# Shaping a helical minibinder against a Cohnella JAB domain protein

The target is a JAB domain-containing protein from Cohnella: MKATINVGLENELVHTVRSRLPFESCGVIMGTVTGEVIEASGFRLIRNAAGRPATQFSFHPEDWIEIFFEAQKNQREIVGLFHSHPSGTIVPSESDLAGFVPWKTYWIVGLTEAGHEIGVYAQEPEARWSRLPLEIVSDGSSRRTAPPASSLADPKSV

The starting design is an 82-residue minibinder: MEELNLTEEQQRLWQELQAVARAGVKFFKDKIKRLGPPAAKSVKEEFLRFFRKVLERFMRETDVDNPELVERFEEAAEEYWN

In silico complex, binder last:
């Protein structure tokens, strides 16, 4: 299984979450699933309702529900959940995953002063997370592939 | 699904919706942590009202009218809270 994101959408996502620093941003990834490929085609922010939003995230439940039903009404699929790390790491913390119901994929946007990194994860059996390859694609031109870090994501997920 | 009278597509949406509503448990329990233990009963009642609104919206958006679905969903809300 792998994920893809258009370079324009990646830039928009990164710009959006960077504009919200020093707080973690969170939300959903819209897209399609075709066989073993998860294609991101959009995103929506959800208010971060965490008590310490600079280092934690929690979906505001009314935003989450509204976005869920809006997606269903418009026949759009939510293919992943995302949040950002102002620290720059893309490793899930125990806190990041403990309060979340797993979705098909989990996207972490690590922000550094010089750039960014995106990790995409899927839940494995035995409460493990595996990192998926992420391919960054251009609109009808050349492709660029972000190398996956082949590692077991531990902390436990919910 | 004979007891719920849902199509396969509606069954999938029902399951996803339960996962979405379950995420609300964390939000409301975190609210108790911020407000303190005396707020626990009031915040739980707020969660149950939220959970019911989610179900009512599901039934409206999908044209499902099934009293047994309401009952099972409310029982699940109590289980998720505990």
């Amino acid at each position: 299984m792998k994920a893809t994101i258009n370079v324009g959408l990646e830039n928009e996502l990164v710009h959006t979450v960077r504009s919200r620093l020093p707080f973690e941003s969170c939300g959903v990834i819209m897209g399609t699933v075709t066989g073993e490929v998860i294609e991101a085609s959009g995103f929506r922010l959800i208010r971060n309702a965490a008590g310490r939003p600079a280092t934690q995230f929690s979906f505001h439940p009314e935003d989450w529900i509204e976005i869920f039903f809006e997606a269903q009404k418009n026949q759009r699929e939510i293919v992943g959940l995302f949040h950002s790390h102002p620290s720059g790491t893309i490793v899930p913390s125990e806190s990041d995953l403990a309060g979340f119901v797993p979705w098909k994929t989990y996207w972490i946007v690590g922000l550094t002063e010089a750039g960014h990194e995106i990790g995409v994860y899927a839940q494995e059996p035995e409460a493990r997370w595996s990192r998926l390859p992420l391919e960054i694609v251009s609109d009808g031109s050349s492709r660029r592939t972000a190398p996956p870090a082949s590692s077991l994501a531990d902390p436990k997920s919910v | 699904m004979e007891e719920l009278n849902l199509t396969e597509e509606q069954q999938r949406l029902w399951q996803e919706l339960q996962a979405v509503a379950r995420a609300g448990v964390k939000f409301f329990k975190d609210k108790i942590k911020r407000l303190g233990p005396p707020a626990a009963k009031s915040v739980k009642e707020e969660f149950l009202r939220f959970f019911r609104k989610v179900l009512e919206r599901f039934m409206r958006e999908t044209d499902v009218d099934n009293p047994e679905l309401v009952e099972r969903f409310e029982e699940a809300a109590e289980e998720y809270w505990n």

The site centers on a target helix bearing P61, W64, I65, F68 and F69, a nonpolar surface bordered by E62, E66 and Q72. A neighboring target loop presents V101, P102 and W103. Binder helix 1 lies along this site using L13, E16, L17, V20 and F27, while helix 2 contributes F50, V54, R57, F58 and E61.

Every structure and effect described here comes from computational prediction of the complex, not from measurement. Each mutant is made from, and compared with, the working design, meaning the best design so far.

## The middle of helix 1 and its neighbors

The first mutant combines V20→L and A23→L, and predicted binding is reduced. Binder V20 sits among target W64, I65, F68 and W103, while A23 only grazes target W64 and V101. The mutant cannot be placed reliably on the target, so crowding by the larger leucines is only an inference. The starting design stays.

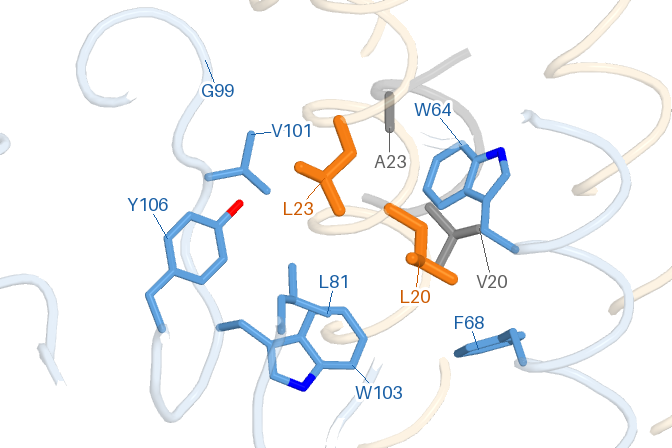
V20→L and A23→L near target W64, F68, V101 and W103, with old side chains in gray, new ones in orange and target residues in blue. These views use one predicted model apiece and draw its polar contacts as dashes; the text counts only contacts that most of the models share.

With V20→F, R22→G and F50→L, computed binding goes down sharply, and no dependable bound arrangement emerges. Originally, binder R22 has no lasting contact and F50 rests on target P61 and I65. A ring may be too large for position 20, and glycine may loosen helix 1, but the effects cannot be separated. None of the edits is kept.

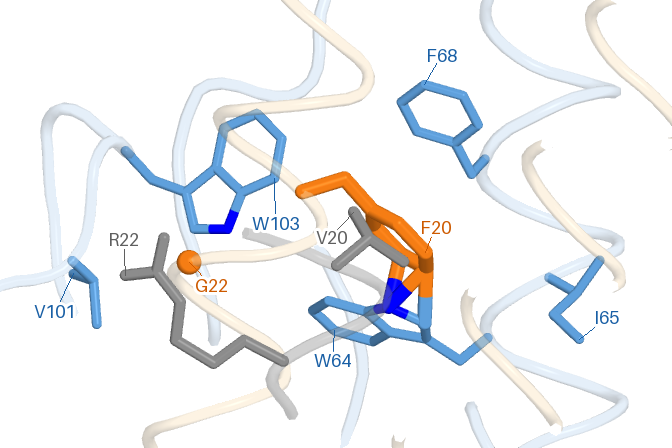
V20→F and R22→G beside target W64, I65, F68, V101 and W103.

R22→Y alone leaves predicted binding essentially unchanged. The tyrosine reaches target V101, whereas the arginine has no steady partner. An added contact therefore need not bring an advantage, and the working design retains R22.

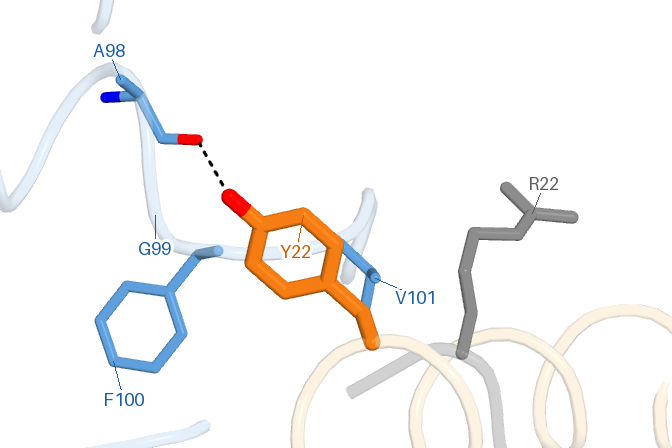
R22→Y next to target A98, G99, F100 and V101.

The pair L17→I and F58→L is predicted to weaken binding. Binder L17 lies against target F68 and F69, and F58 meets the same F69 from helix 2. The mutant's placement is uncertain. Both edits preserve nonpolar character, which suggests that shape matters: isoleucine branches nearer the backbone, and leucine lacks a flat ring. Both are dropped.

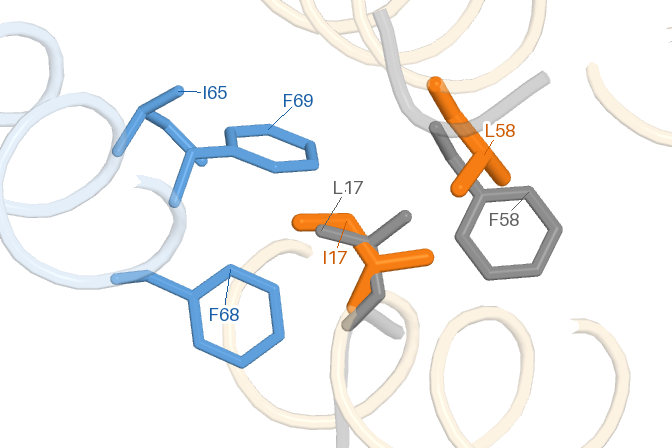
L17→I and F58→L facing target I65, F68 and F69.

Combining M1→S with G24→V is predicted to strengthen binding. Binder position 1, in a loop, makes no steady contact in either form. G24 barely reaches target P61, whereas valine settles against the proline ring. Filling that gap is the likelier explanation, and both edits enter the working design.

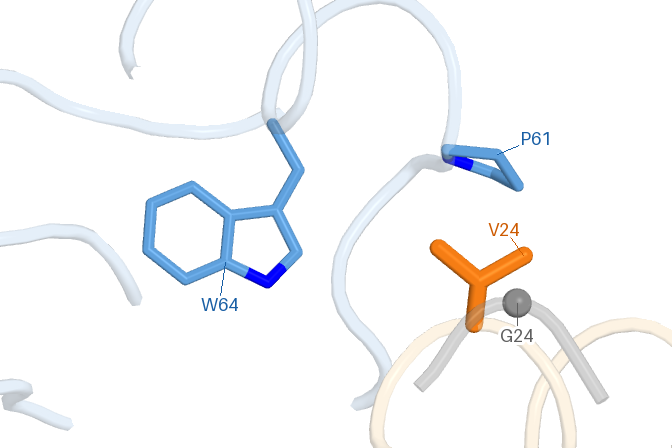
G24→V alongside target P61 and W64.

With L13→V and A23→S, computed binding goes up. Binder L13 touches target Q72, and the valine touches F68 as well. At position 23, serine keeps the alanine's contact with target V101 and adds a hydrogen bond to W64, showing how a small polar group can find a partner on a largely nonpolar surface. Either edit may contribute, and both are carried forward.

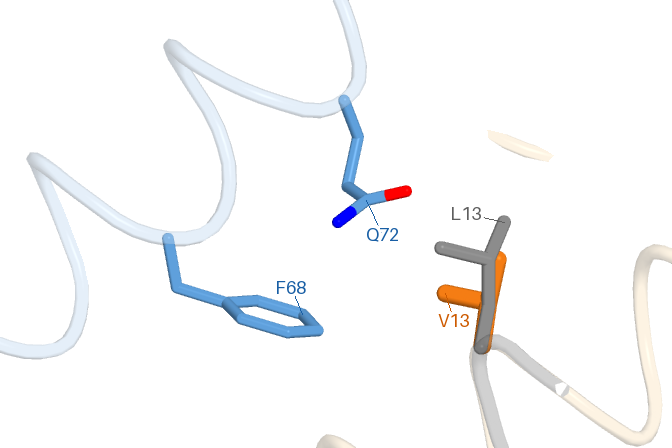
L13→V near target F68 and Q72.

## Along the target helix

The mutant carrying L17→Y and R57→V is computed to be strongly unfavorable and has no reliable bound structure. It replaces the leucine lying on target F68 and F69, along with an arginine that touches F69 and forms a salt bridge with target E66. Valine cannot pair with that charge, and tyrosine may fit poorly against the rings. The working design stands.

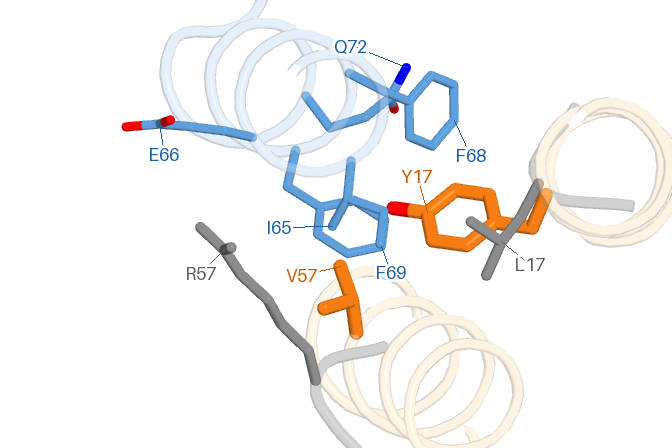
L17→Y and R57→V opposite target E66, F68 and F69.

R22→W together with V24→W is predicted to impair binding. Binder R22, by now resting on target P102, gives way to a tryptophan on V101, and binder S23 loses its own contact with V101. W24 keeps the valine's contact with target P61 and extends to I65. The large rings may disturb neighboring packing, and neither is retained.

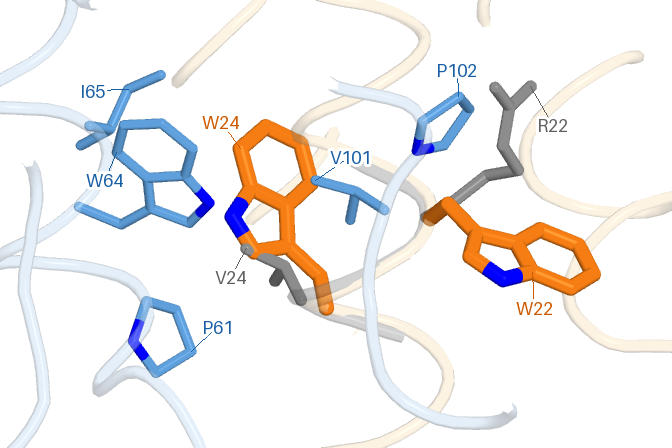
V24→W and R22→W with target P61, I65, V101 and P102.

When F50→S, K53→M and R57→F are made together in helix 2, predicted binding is greatly reduced. Binder F50 covers target P61, E62 and I65, K53 brushes E62, and R57 pairs with E66. The new contacts cannot be assigned with confidence, but removing a nonpolar ring and the positive charges facing these glutamates plausibly explains the loss. The mutant is discarded.

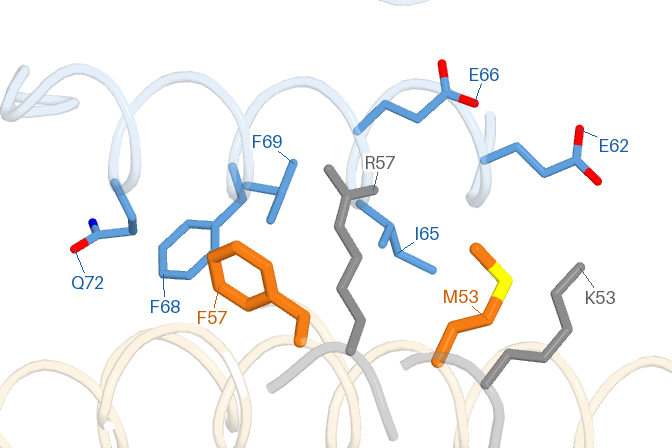
R57→F and K53→M near target E62, I65, E66 and F69.

## The target loop and the start of helix 1

The single edit A19→L is predicted to improve binding. Alanine touches only target W103, while leucine spreads across V101, P102 and W103. Since nothing else changes, the gain belongs to this edit, probably because the longer side chain buries more of the loop's nonpolar surface. L19 joins the working design.

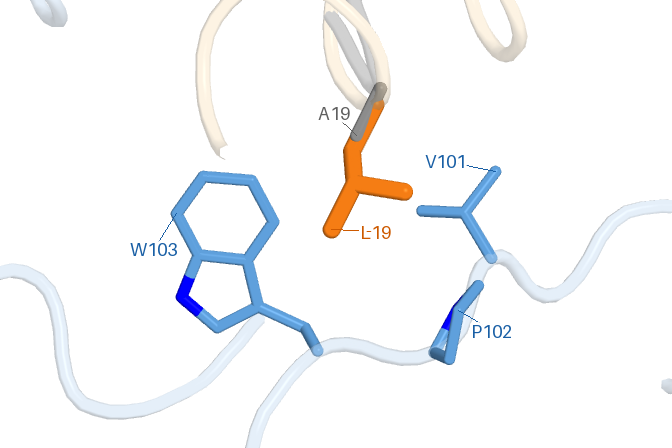
A19→L against target V101, P102 and W103.

With E9→L, V13→L and L17→W, computed binding goes down. Binder position 9 goes from no steady contact to a glancing one with target Q72, and position 13 keeps F68 and Q72. W17, however, leaves target F68 and F69 for I65, and binder R12 loses a hydrogen bond to Q72. A poorly fitting tryptophan is a reasonable suspect, and all three edits are set aside.

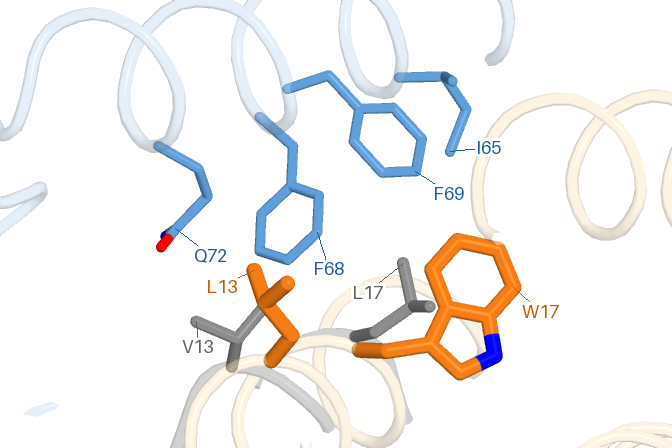
L17→W and V13→L among target I65, F68, F69 and Q72.

## Helix 2 and the edges of the site

F50→L by itself has little effect on predicted binding. Leucine keeps target I65 but gives up P61 and E62, while binder V24 gains a contact with I65 that may compensate. F50 stays for now. The result suggests that the earlier loss with V20→F, R22→G and F50→L arose mainly in helix 1, although the surrounding sequence differs.

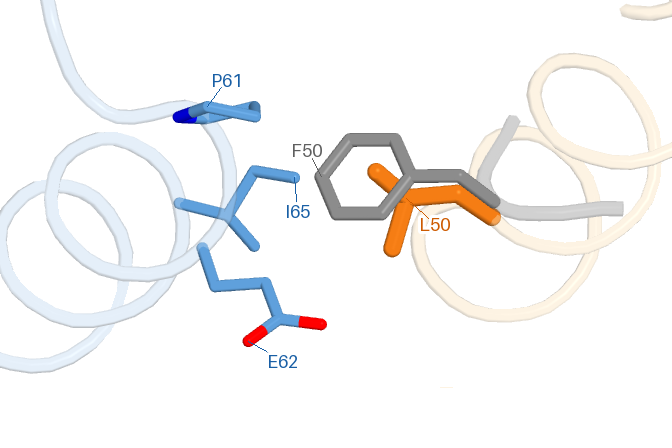
F50→L beside target P61, E62 and I65.

The combination of F47→Y, F50→L and T62→F is computed to be favorable. Binder position 47 has no steady contact before or after, and L50 again retains only target I65. Unlike the threonine it replaces, binder F62 lies against target F69 and Q72. That added coverage is the most visible explanation, though an indirect effect of Y47 remains possible. All three edits are adopted.

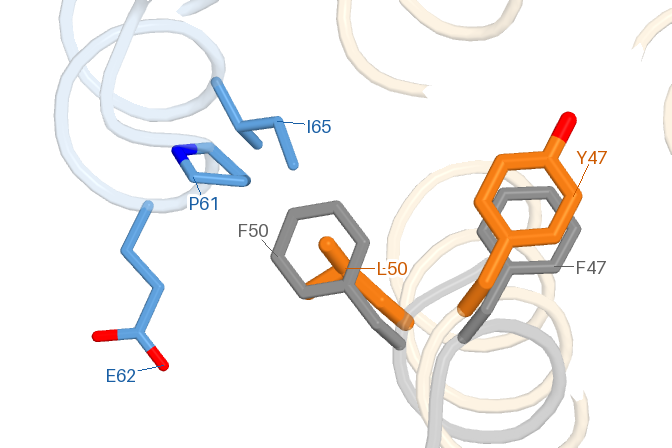
F50→L and F47→Y with target P61, E62 and I65.

Making E16→D and L19→F reduces predicted binding. Binder position 16 still meets target F68 and W103, and the shorter acid no longer sits close to the like charge of target E77. F19 touches the same loop residues as leucine. These contacts do not explain the decline, and E16 and L19 remain.

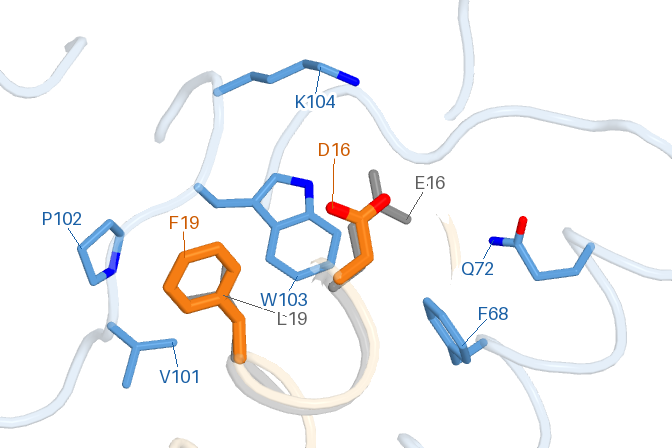
L19→F and E16→D near target F68, V101, P102 and W103.

R12→K paired with V54→A is predicted to strengthen binding. Binder position 12 trades a hydrogen bond to target Q72 for a salt bridge with E77. At position 54, alanine keeps target I65 but releases F69. The new charge pair may supply the gain, or the smaller side chain may let helix 2 sit more comfortably. Both edits pass into the working design.

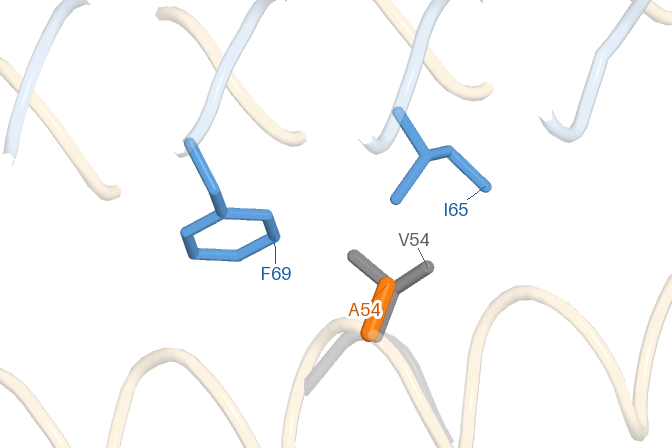
V54→A facing target I65 and F69.

## Around target P61 and the aromatic center

After F28→Y and D63→G, predicted binding is about the same. Either ring at binder position 28 rests on target P61, so the added hydroxyl appears to offer little. Binder position 63, in a loop, has no lasting contact in either form. Neither edit is taken up.

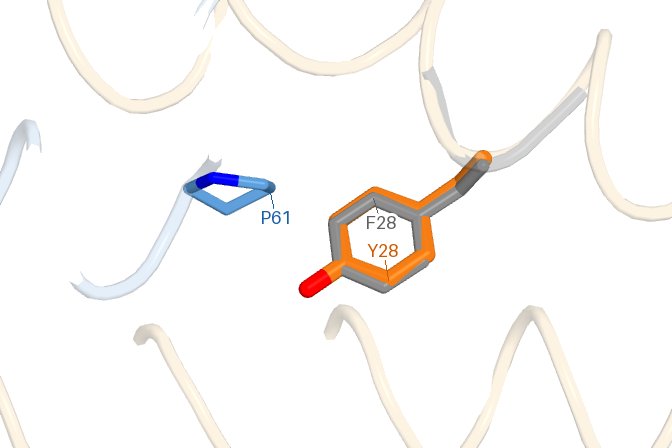
F28→Y next to target P61.

Together, L17→G, L50→F and R57→E are predicted to impair binding severely. G17 loses target F69 and scarcely reaches F68. E57 still touches F69, but the salt bridge is gone and its charge now matches that of target E66. F50 adds target E62, while I65 gains binder V20 and loses binder F51. Because phenylalanine and leucine were nearly interchangeable at position 50, the other two edits are the likelier causes. The mutant is rejected.

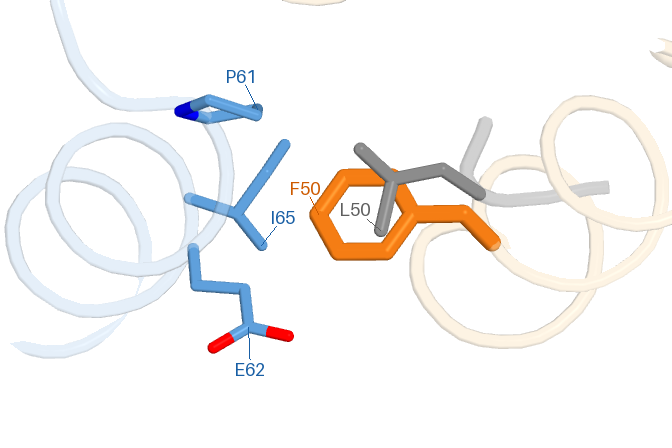
L50→F alongside target P61, E62 and I65.

With V20→Q and F58→Y, computed binding falls steeply. Q20 still meets target W64, F68 and W103, and Y58 still meets F69, but contacts shift along helix 1. Binder V13 loses target F68, and L19 loses P102 and W103, while binder V24, K26 and F27 pick up target W64, G99 and S58, respectively. A longer, polar side chain among aromatic rings may unseat the helix, although the tyrosine could also contribute. Neither edit is kept.

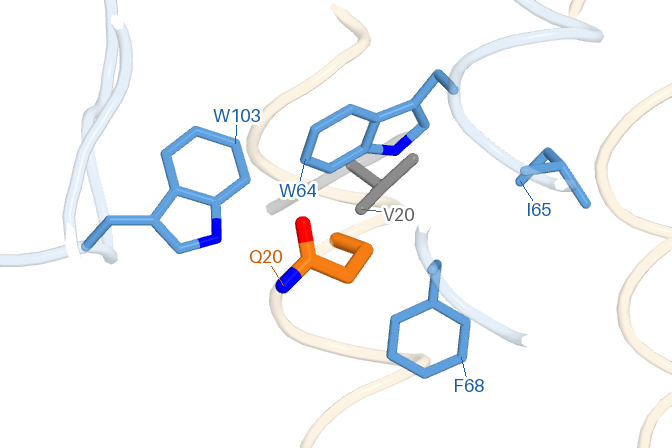
V20→Q amid target W64, I65, F68 and W103.

## The whole interface

The best design overall is the last working design: SEELNLTEEQQKVWQELQLVARSVVKFFKDKIKRLGPPAAKSVKEEYLRLFRKALERFMREFDVDNPELVERFEEAAEEYWN

It carries M1→S, R12→K, L13→V, A19→L, A23→S, G24→V, F47→Y, F50→L, V54→A and T62→F. Its predicted binding is greatly improved over the start, and its interface is modelled with confidence.

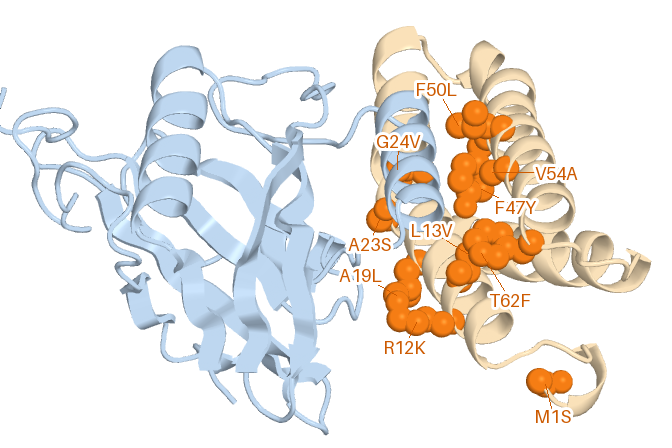
The final complex, with the target in pale blue, the binder in pale orange and side chains that differ from the start as orange spheres.

The predictions favor a nonpolar center built from moderately sized side chains: binder L17 on target F68 and F69, V20 among W64, F68 and W103, and L19 on the loop at P102 and W103. Of all the gains, only that of L19 is isolated by a single edit. Around this center, binder V13 meets target F68 and Q72, while V24, F27 and F28 cover P61. From helix 2, L50, F51 and A54 cover target I65, and the rings of F58 and F62 lie on F69 and Q72, respectively. Position 50 accepts leucine or phenylalanine.

The favored polar residues have specific partners. Binder K12 and R57 offer positive charges to target E77 and E66, and the small S23 forms a hydrogen bond with target W64.

The predictions argue against larger or polar residues at binder position 20, replacing the leucine at 17 or the phenylalanine at 58, tryptophan at 24, and losing the positive charge at 57. Each of these cautions is inferred from mutants with several edits. Taken together, the predictions favor closely fitted nonpolar side chains over sheer bulk, with complementary charges at the edges of the site.